A binder for this DUF2249 domain-containing protein from bacteria faces a chemically mixed, mostly helical site. Proline rings, a tyrosine and an alanine offer nonpolar surface, but they lie among polar and charged side chains that are costly to take out of water without giving them a partner.

Target sequence: MTTTSTKTTVDVRTIAPRDRHPLIFGTFSSLAQDEALLLINDHDPKPLYYQFQAEHGGEFSWEYLEEGPDVWRVRIGRVAACCS

Starting minibinder, 70 residues: QPETPYPDAFLKAVFSPREWANLQMLKRALREIRRKARLGIYTVDDAEAFRQGIRRMVHRILRRKAAAAQ

All structures and outcomes here are computed predictions, not laboratory measurements. Each design makes one substitution in the best binder so far, called the baseline, and is compared with it.

## Design 1: position 57

With methionine 57 changed to tyrosine, is the binder predicted to hold the target as well as before? Yes, and even better. The methionine, in binder helix 3, only grazes target Ala54, whereas the tyrosine rests against both Ala54 and Glu55, probably because its ring offers a broader surface. Binder Asn22 also reaches target Ala54, although a contact with target Lys46 and a hydrogen bond to target Gln51 are lost. Tyr57 is carried forward.

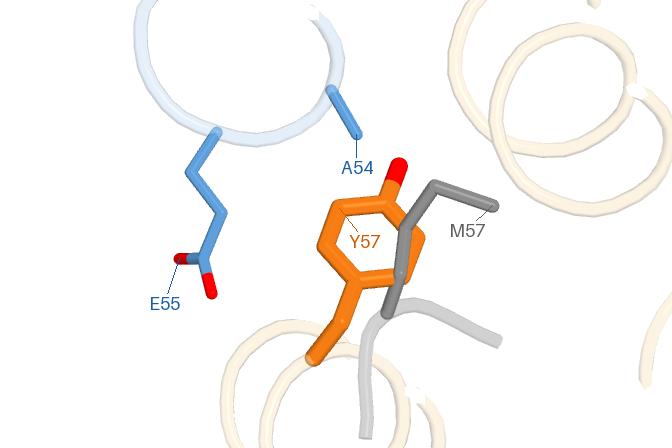
Methionine 57 to tyrosine, with the old side chain gray, the new one orange, and target Ala54 and Glu55 blue. In every panel, a dashed line is a polar contact in that particular model; the description keeps to bonds found in a majority of the models.

## Design 2: position 26

Does leucine 26 to valine reduce predicted binding? Yes, it does. From binder helix 2, the leucine lies against target Tyr50, Gln51 and Ala54. The valine variant cannot be placed reliably, so it is only an inference that the shorter side chain fails to span this patch. Leu26 stays.

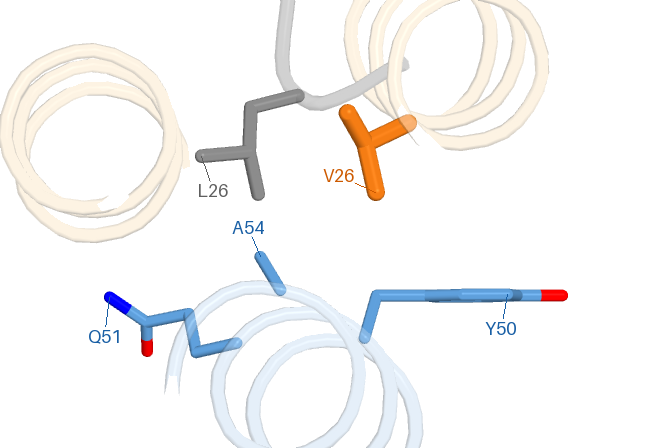
Leucine 26 to valine, beside target Tyr50, Gln51 and Ala54.

## Design 3: position 50

Is phenylalanine 50 to leucine bad news for predicted binding? No, it is very good news. The phenylalanine, in helix 3, touches target Pro47, Tyr50 and Gln51, with a backbone hydrogen bond to Gln51. Leucine keeps only the packing against Tyr50 and Gln51, but the binder shifts. Binder Asp46 now meets target Pro47 and makes a backbone hydrogen bond to target Gln51, which binder Ala49 also touches. Binder Asn22 and Tyr57 leave target Ala54.

The smaller side chain may let the helix settle more comfortably. This design, with Leu50 and Tyr57, becomes the baseline.

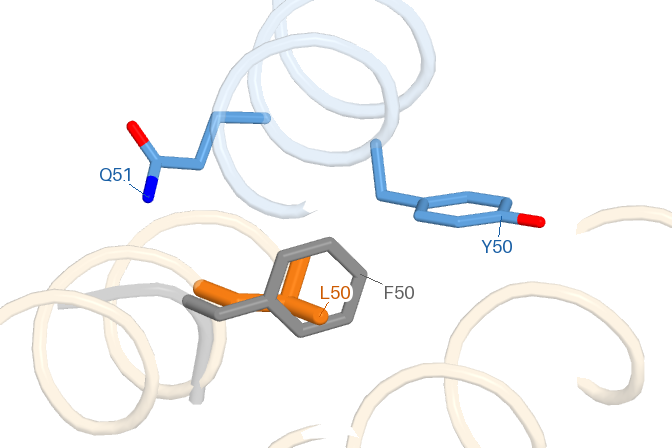
Phenylalanine 50 to leucine near target Tyr50 and Gln51, with the old binder laid onto the new pose.

## Design 4: position 29

Is alanine 29 to valine expected to give a stronger binder than the baseline? No, a much weaker one. Both side chains sit against target Tyr50 from helix 2, so the contacts do not explain the drop. Valine may crowd a tight space, and its branching near the backbone suits helices less well.

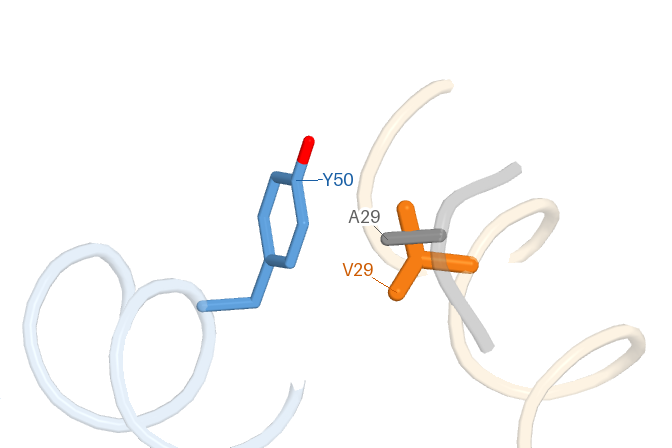
Alanine 29 to valine, beside target Tyr50.

## Design 5: position 33

Where does isoleucine 33 to tryptophan belong: stronger predicted binding, weaker, or no change? Weaker, by a wide margin. The isoleucine, in helix 2, makes a nonpolar contact with target Pro47, while the variant has no dependable bound arrangement. The large indole ring plausibly does not fit.

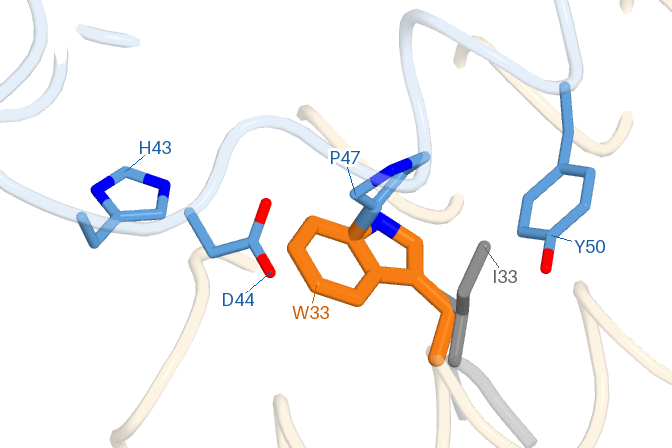
Isoleucine 33 to tryptophan, with target His43, Asp44, Pro47 and Tyr50.

## Design 6: position 33

With isoleucine 33 changed to arginine, is the modelled hold on the target as good as before? No, it is far poorer. Where isoleucine meets target Pro47, the arginine variant gives no trustworthy placement. A long, charged side chain is a poor match for a proline ring, and together with tryptophan this suggests a need for something compact and nonpolar.

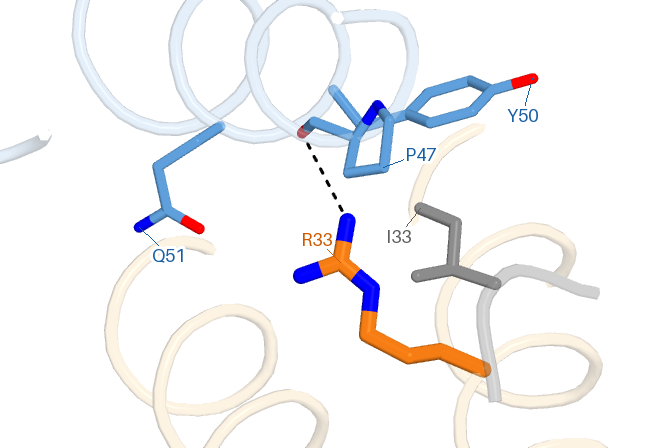
Isoleucine 33 to arginine, with target Pro47, Tyr50 and Gln51.

## Design 7: position 26

Does leucine 26 to proline reduce computed binding? Yes, sharply. In the current baseline the leucine touches target Gln53 and Ala54, but with proline the binder's position is uncertain. Proline lacks the backbone hydrogen that helices use for hydrogen bonding, so it may distort helix 2 as well as remove leucine's reach.

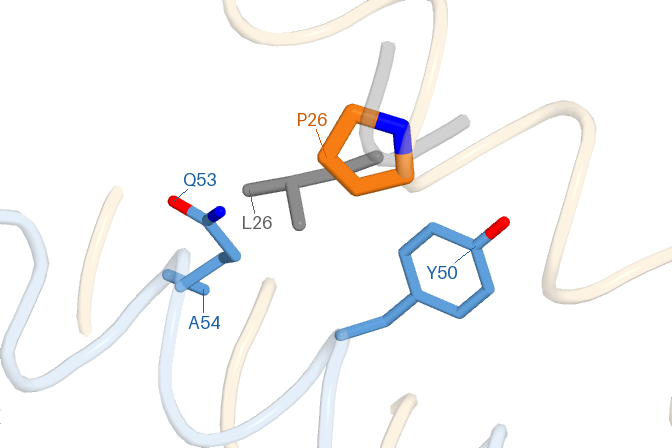
Leucine 26 to proline, beside target Tyr50, Gln53 and Ala54.

## Design 8: position 54

Is isoleucine 54 to aspartate bad news for predicted binding? Yes, very bad news. Either residue, in binder helix 3, only brushes target Ala54. The losses are elsewhere: binder Asp46 gives up its hydrogen bond to target Gln51, and binder Ala49 leaves target His21 and Gln51. Isoleucine may support the binder's own packing in a way that a charged group cannot.

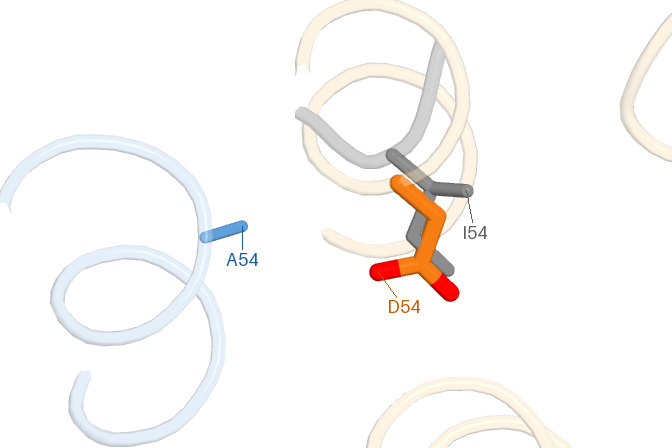
Isoleucine 54 to aspartate, near target Ala54.

## Design 9: position 56

Does arginine 56 to tyrosine make a stronger predicted binder than the baseline? No, a far weaker one. The arginine, in helix 3, forms a salt bridge with target Glu55, whereas tyrosine finds no lasting contact. Binder Tyr57 regains target Ala54, but that apparently cannot replace the charge pair.

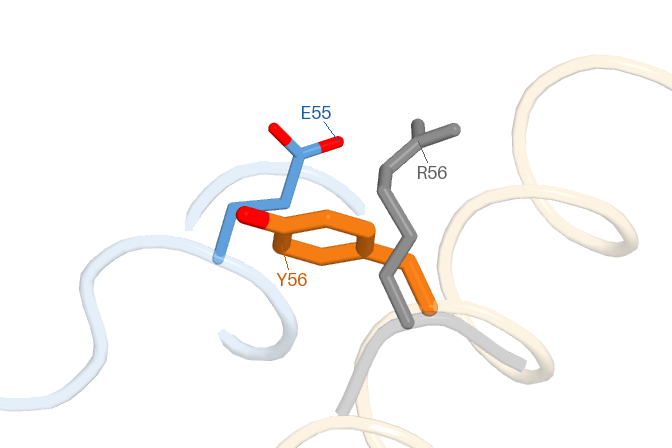
Arginine 56 to tyrosine, with target Glu55.

## Design 10: position 53

Does glycine 53 to serine count as stronger, weaker or unchanged in predicted binding? Essentially unchanged. The glycine, in helix 3, scarcely reaches target Ala54 and Glu55, while serine both touches and hydrogen-bonds to target Gln51 and Glu55. However, binder Asp46 and Ala49 lose their contacts with that glutamine, so gains and losses may cancel. The baseline keeps Gly53.

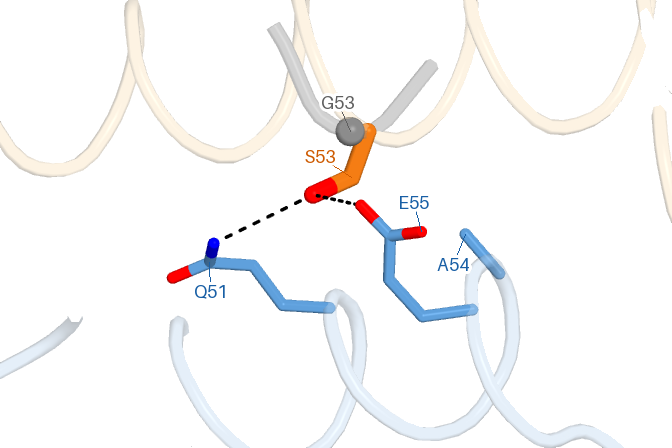
Glycine 53 to serine, with target Gln51, Ala54 and Glu55.

## Design 11: position 26

With leucine 26 changed to tyrosine, is the binder expected to hold on as well as before? No, much less well. Tyrosine keeps leucine's contacts with target Gln53 and Ala54 and adds a hydrogen bond to the Gln53 backbone, while binder Tyr57 regains target Ala54. Yet binder Asp46 and Ala49 disengage from target Gln51. The larger ring may nudge the binder out of its preferred seating.

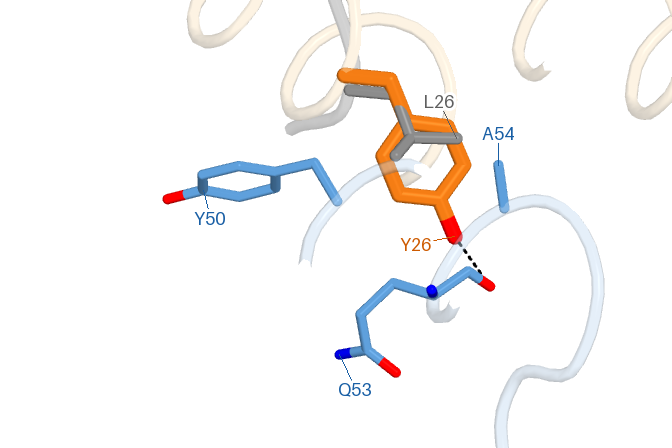
Leucine 26 to tyrosine, beside target Tyr50, Gln53 and Ala54.

## Design 12: position 41

Does isoleucine 41 to glutamine reduce modelled binding? Yes, it reduces it. This binder loop residue lightly touches target His43 as isoleucine and has no consistent partner as glutamine. Binder Tyr57 gains contact with target Ala54, and binder Arg60 hydrogen-bonds to the backbone of target Glu55, so the contacts offer no clear reason for the decline.

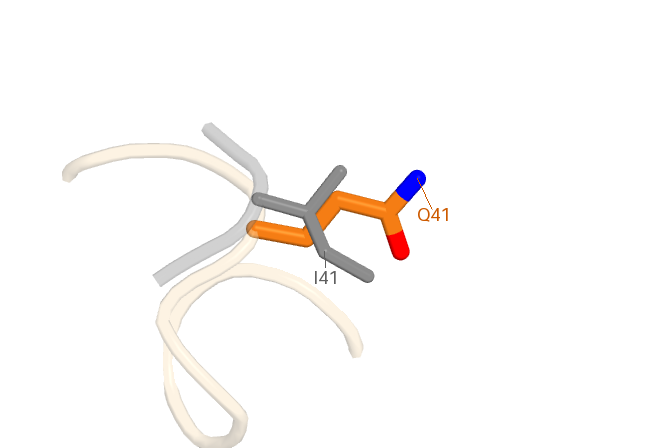
Isoleucine 41 to glutamine, with no target residue close enough to draw.

## Design 13: position 56

Is arginine 56 to threonine bad news for computed binding? Yes, and the loss is large. Short, uncharged threonine has no stable target contact in place of the salt bridge to target Glu55. Binder Ile33 gains target Tyr50, but binder Asp46 and Ala49 lose target Gln51, and Ala49 also leaves target His21. Both neutral replacements point to a need for arginine's charge and reach.

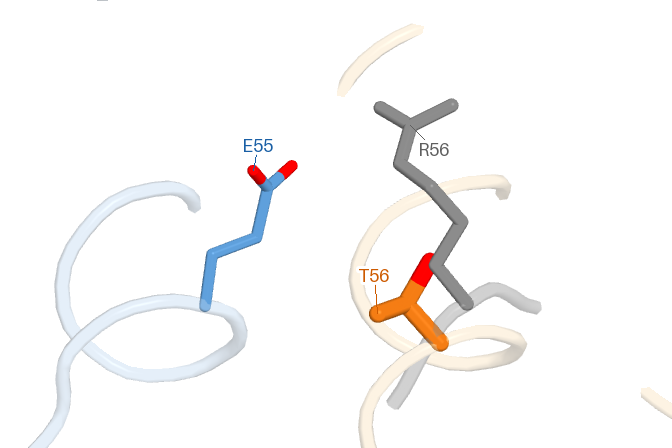
Arginine 56 to threonine, with target Glu55.

## Design 14: position 45

Is the aspartate 45 to leucine variant a stronger predicted binder than the baseline? Yes, stronger. The aspartate, in helix 3, lies against target Pro17, and leucine extends that contact to target Arg18. A nonpolar side chain probably suits the proline ring and the hydrocarbon stretch of the arginine, even though charge alone would recommend aspartate. Leu45 joins the baseline.

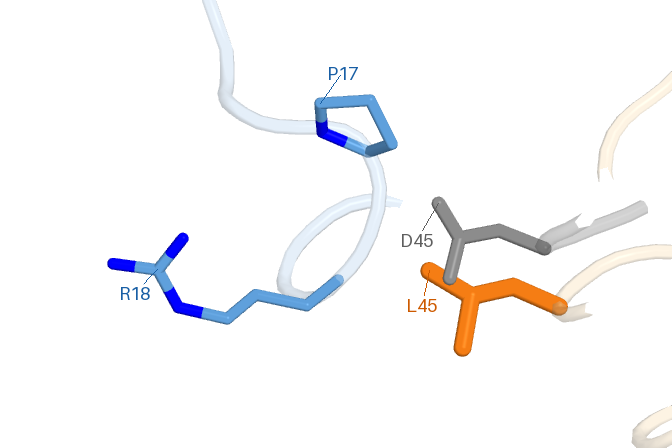
Aspartate 45 to leucine, beside target Pro17 and Arg18.

## Design 15: position 26

On this baseline, does leucine 26 to valine give stronger, weaker or unchanged predicted binding? Much weaker. Leucine spans target Gln53 and Ala54, but valine reaches only Ala54, and binder Ala49 loses target Gln51. This supports the idea that valine is too short here.

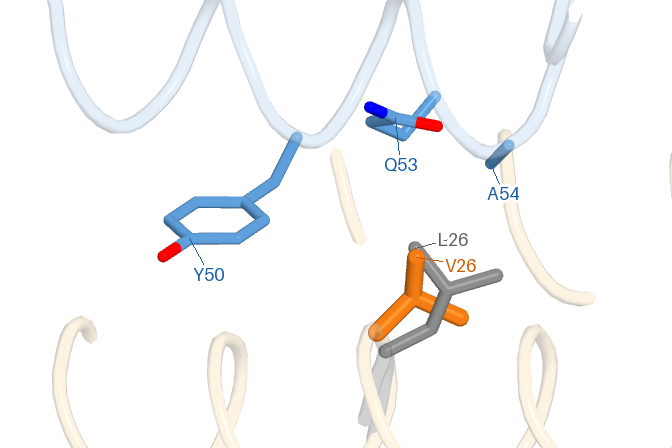
Leucine 26 to valine, with target Tyr50, Gln53 and Ala54.

## Design 16: position 33

With isoleucine 33 changed to tryptophan on this baseline, is the predicted hold as good as before? No, it is far worse. Isoleucine still rests on target Pro47, and the tryptophan variant again has no reliable placement. Binder Leu45 does not appear to make the extra bulk tolerable.

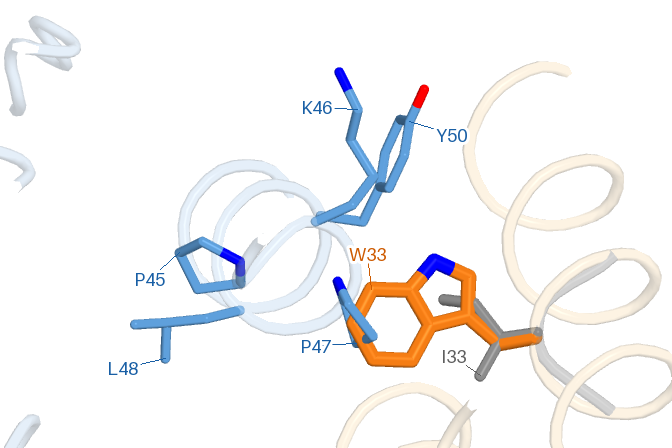
Isoleucine 33 to tryptophan, laid onto the earlier design's pose, with target Pro45, Lys46, Pro47, Leu48 and Tyr50.

## What the target favors

Design 14 is the best overall and is predicted to bind far better than the start, with a confidently modelled interface. It combines methionine 57 to tyrosine, phenylalanine 50 to leucine and aspartate 45 to leucine.

Final sequence: QPETPYPDAFLKAVFSPREWANLQMLKRALREIRRKARLGIYTVLDAEALRQGIRRYVHRILRRKAAAAQ

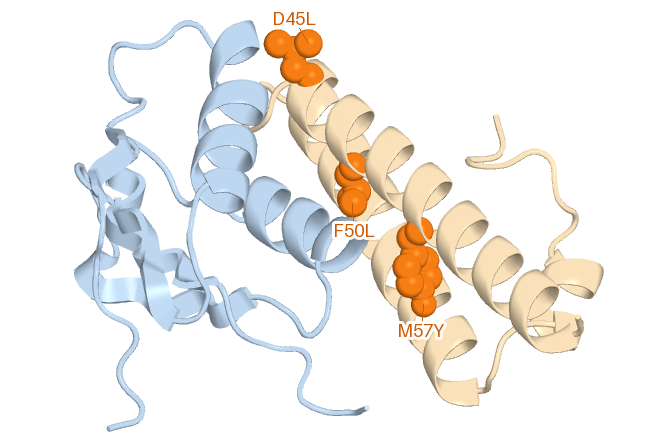
The whole final complex, with the target pale blue, the binder pale orange and the side chains that differ from the start as orange spheres.

On binder helix 2, the predictions favor closely sized nonpolar side chains: Leu26 against target Gln53 and Ala54, Ala29 against target Tyr50, and Ile33 against target Pro47. On helix 3, they favor Leu45 against target Pro17 and Arg18, Leu50 against target Tyr50 and Gln51, and a long, positive Arg56 paired with target Glu55. Binder Tyr57, Ile54 and Ile41 are also preferred to the alternatives tried, despite little direct contact in the final complex.

Other binder residues complete the interface but are untested. Met25 meets target Tyr50, Tyr42 and Asp46 meet target Pro47, Asp46 and Ala49 engage target Gln51, Ala49 also touches target His21, and Arg60 hydrogen-bonds to the backbone of target Ala54.

The predictions argue against extra bulk at binder positions 26, 29 and 33, valine or proline at 26, arginine at 33, aspartate at 54, and neutral replacements at 56. They also give no reward for the new hydrogen bonds from positions 26 and 53, which come at the expense of existing contacts with target Gln51.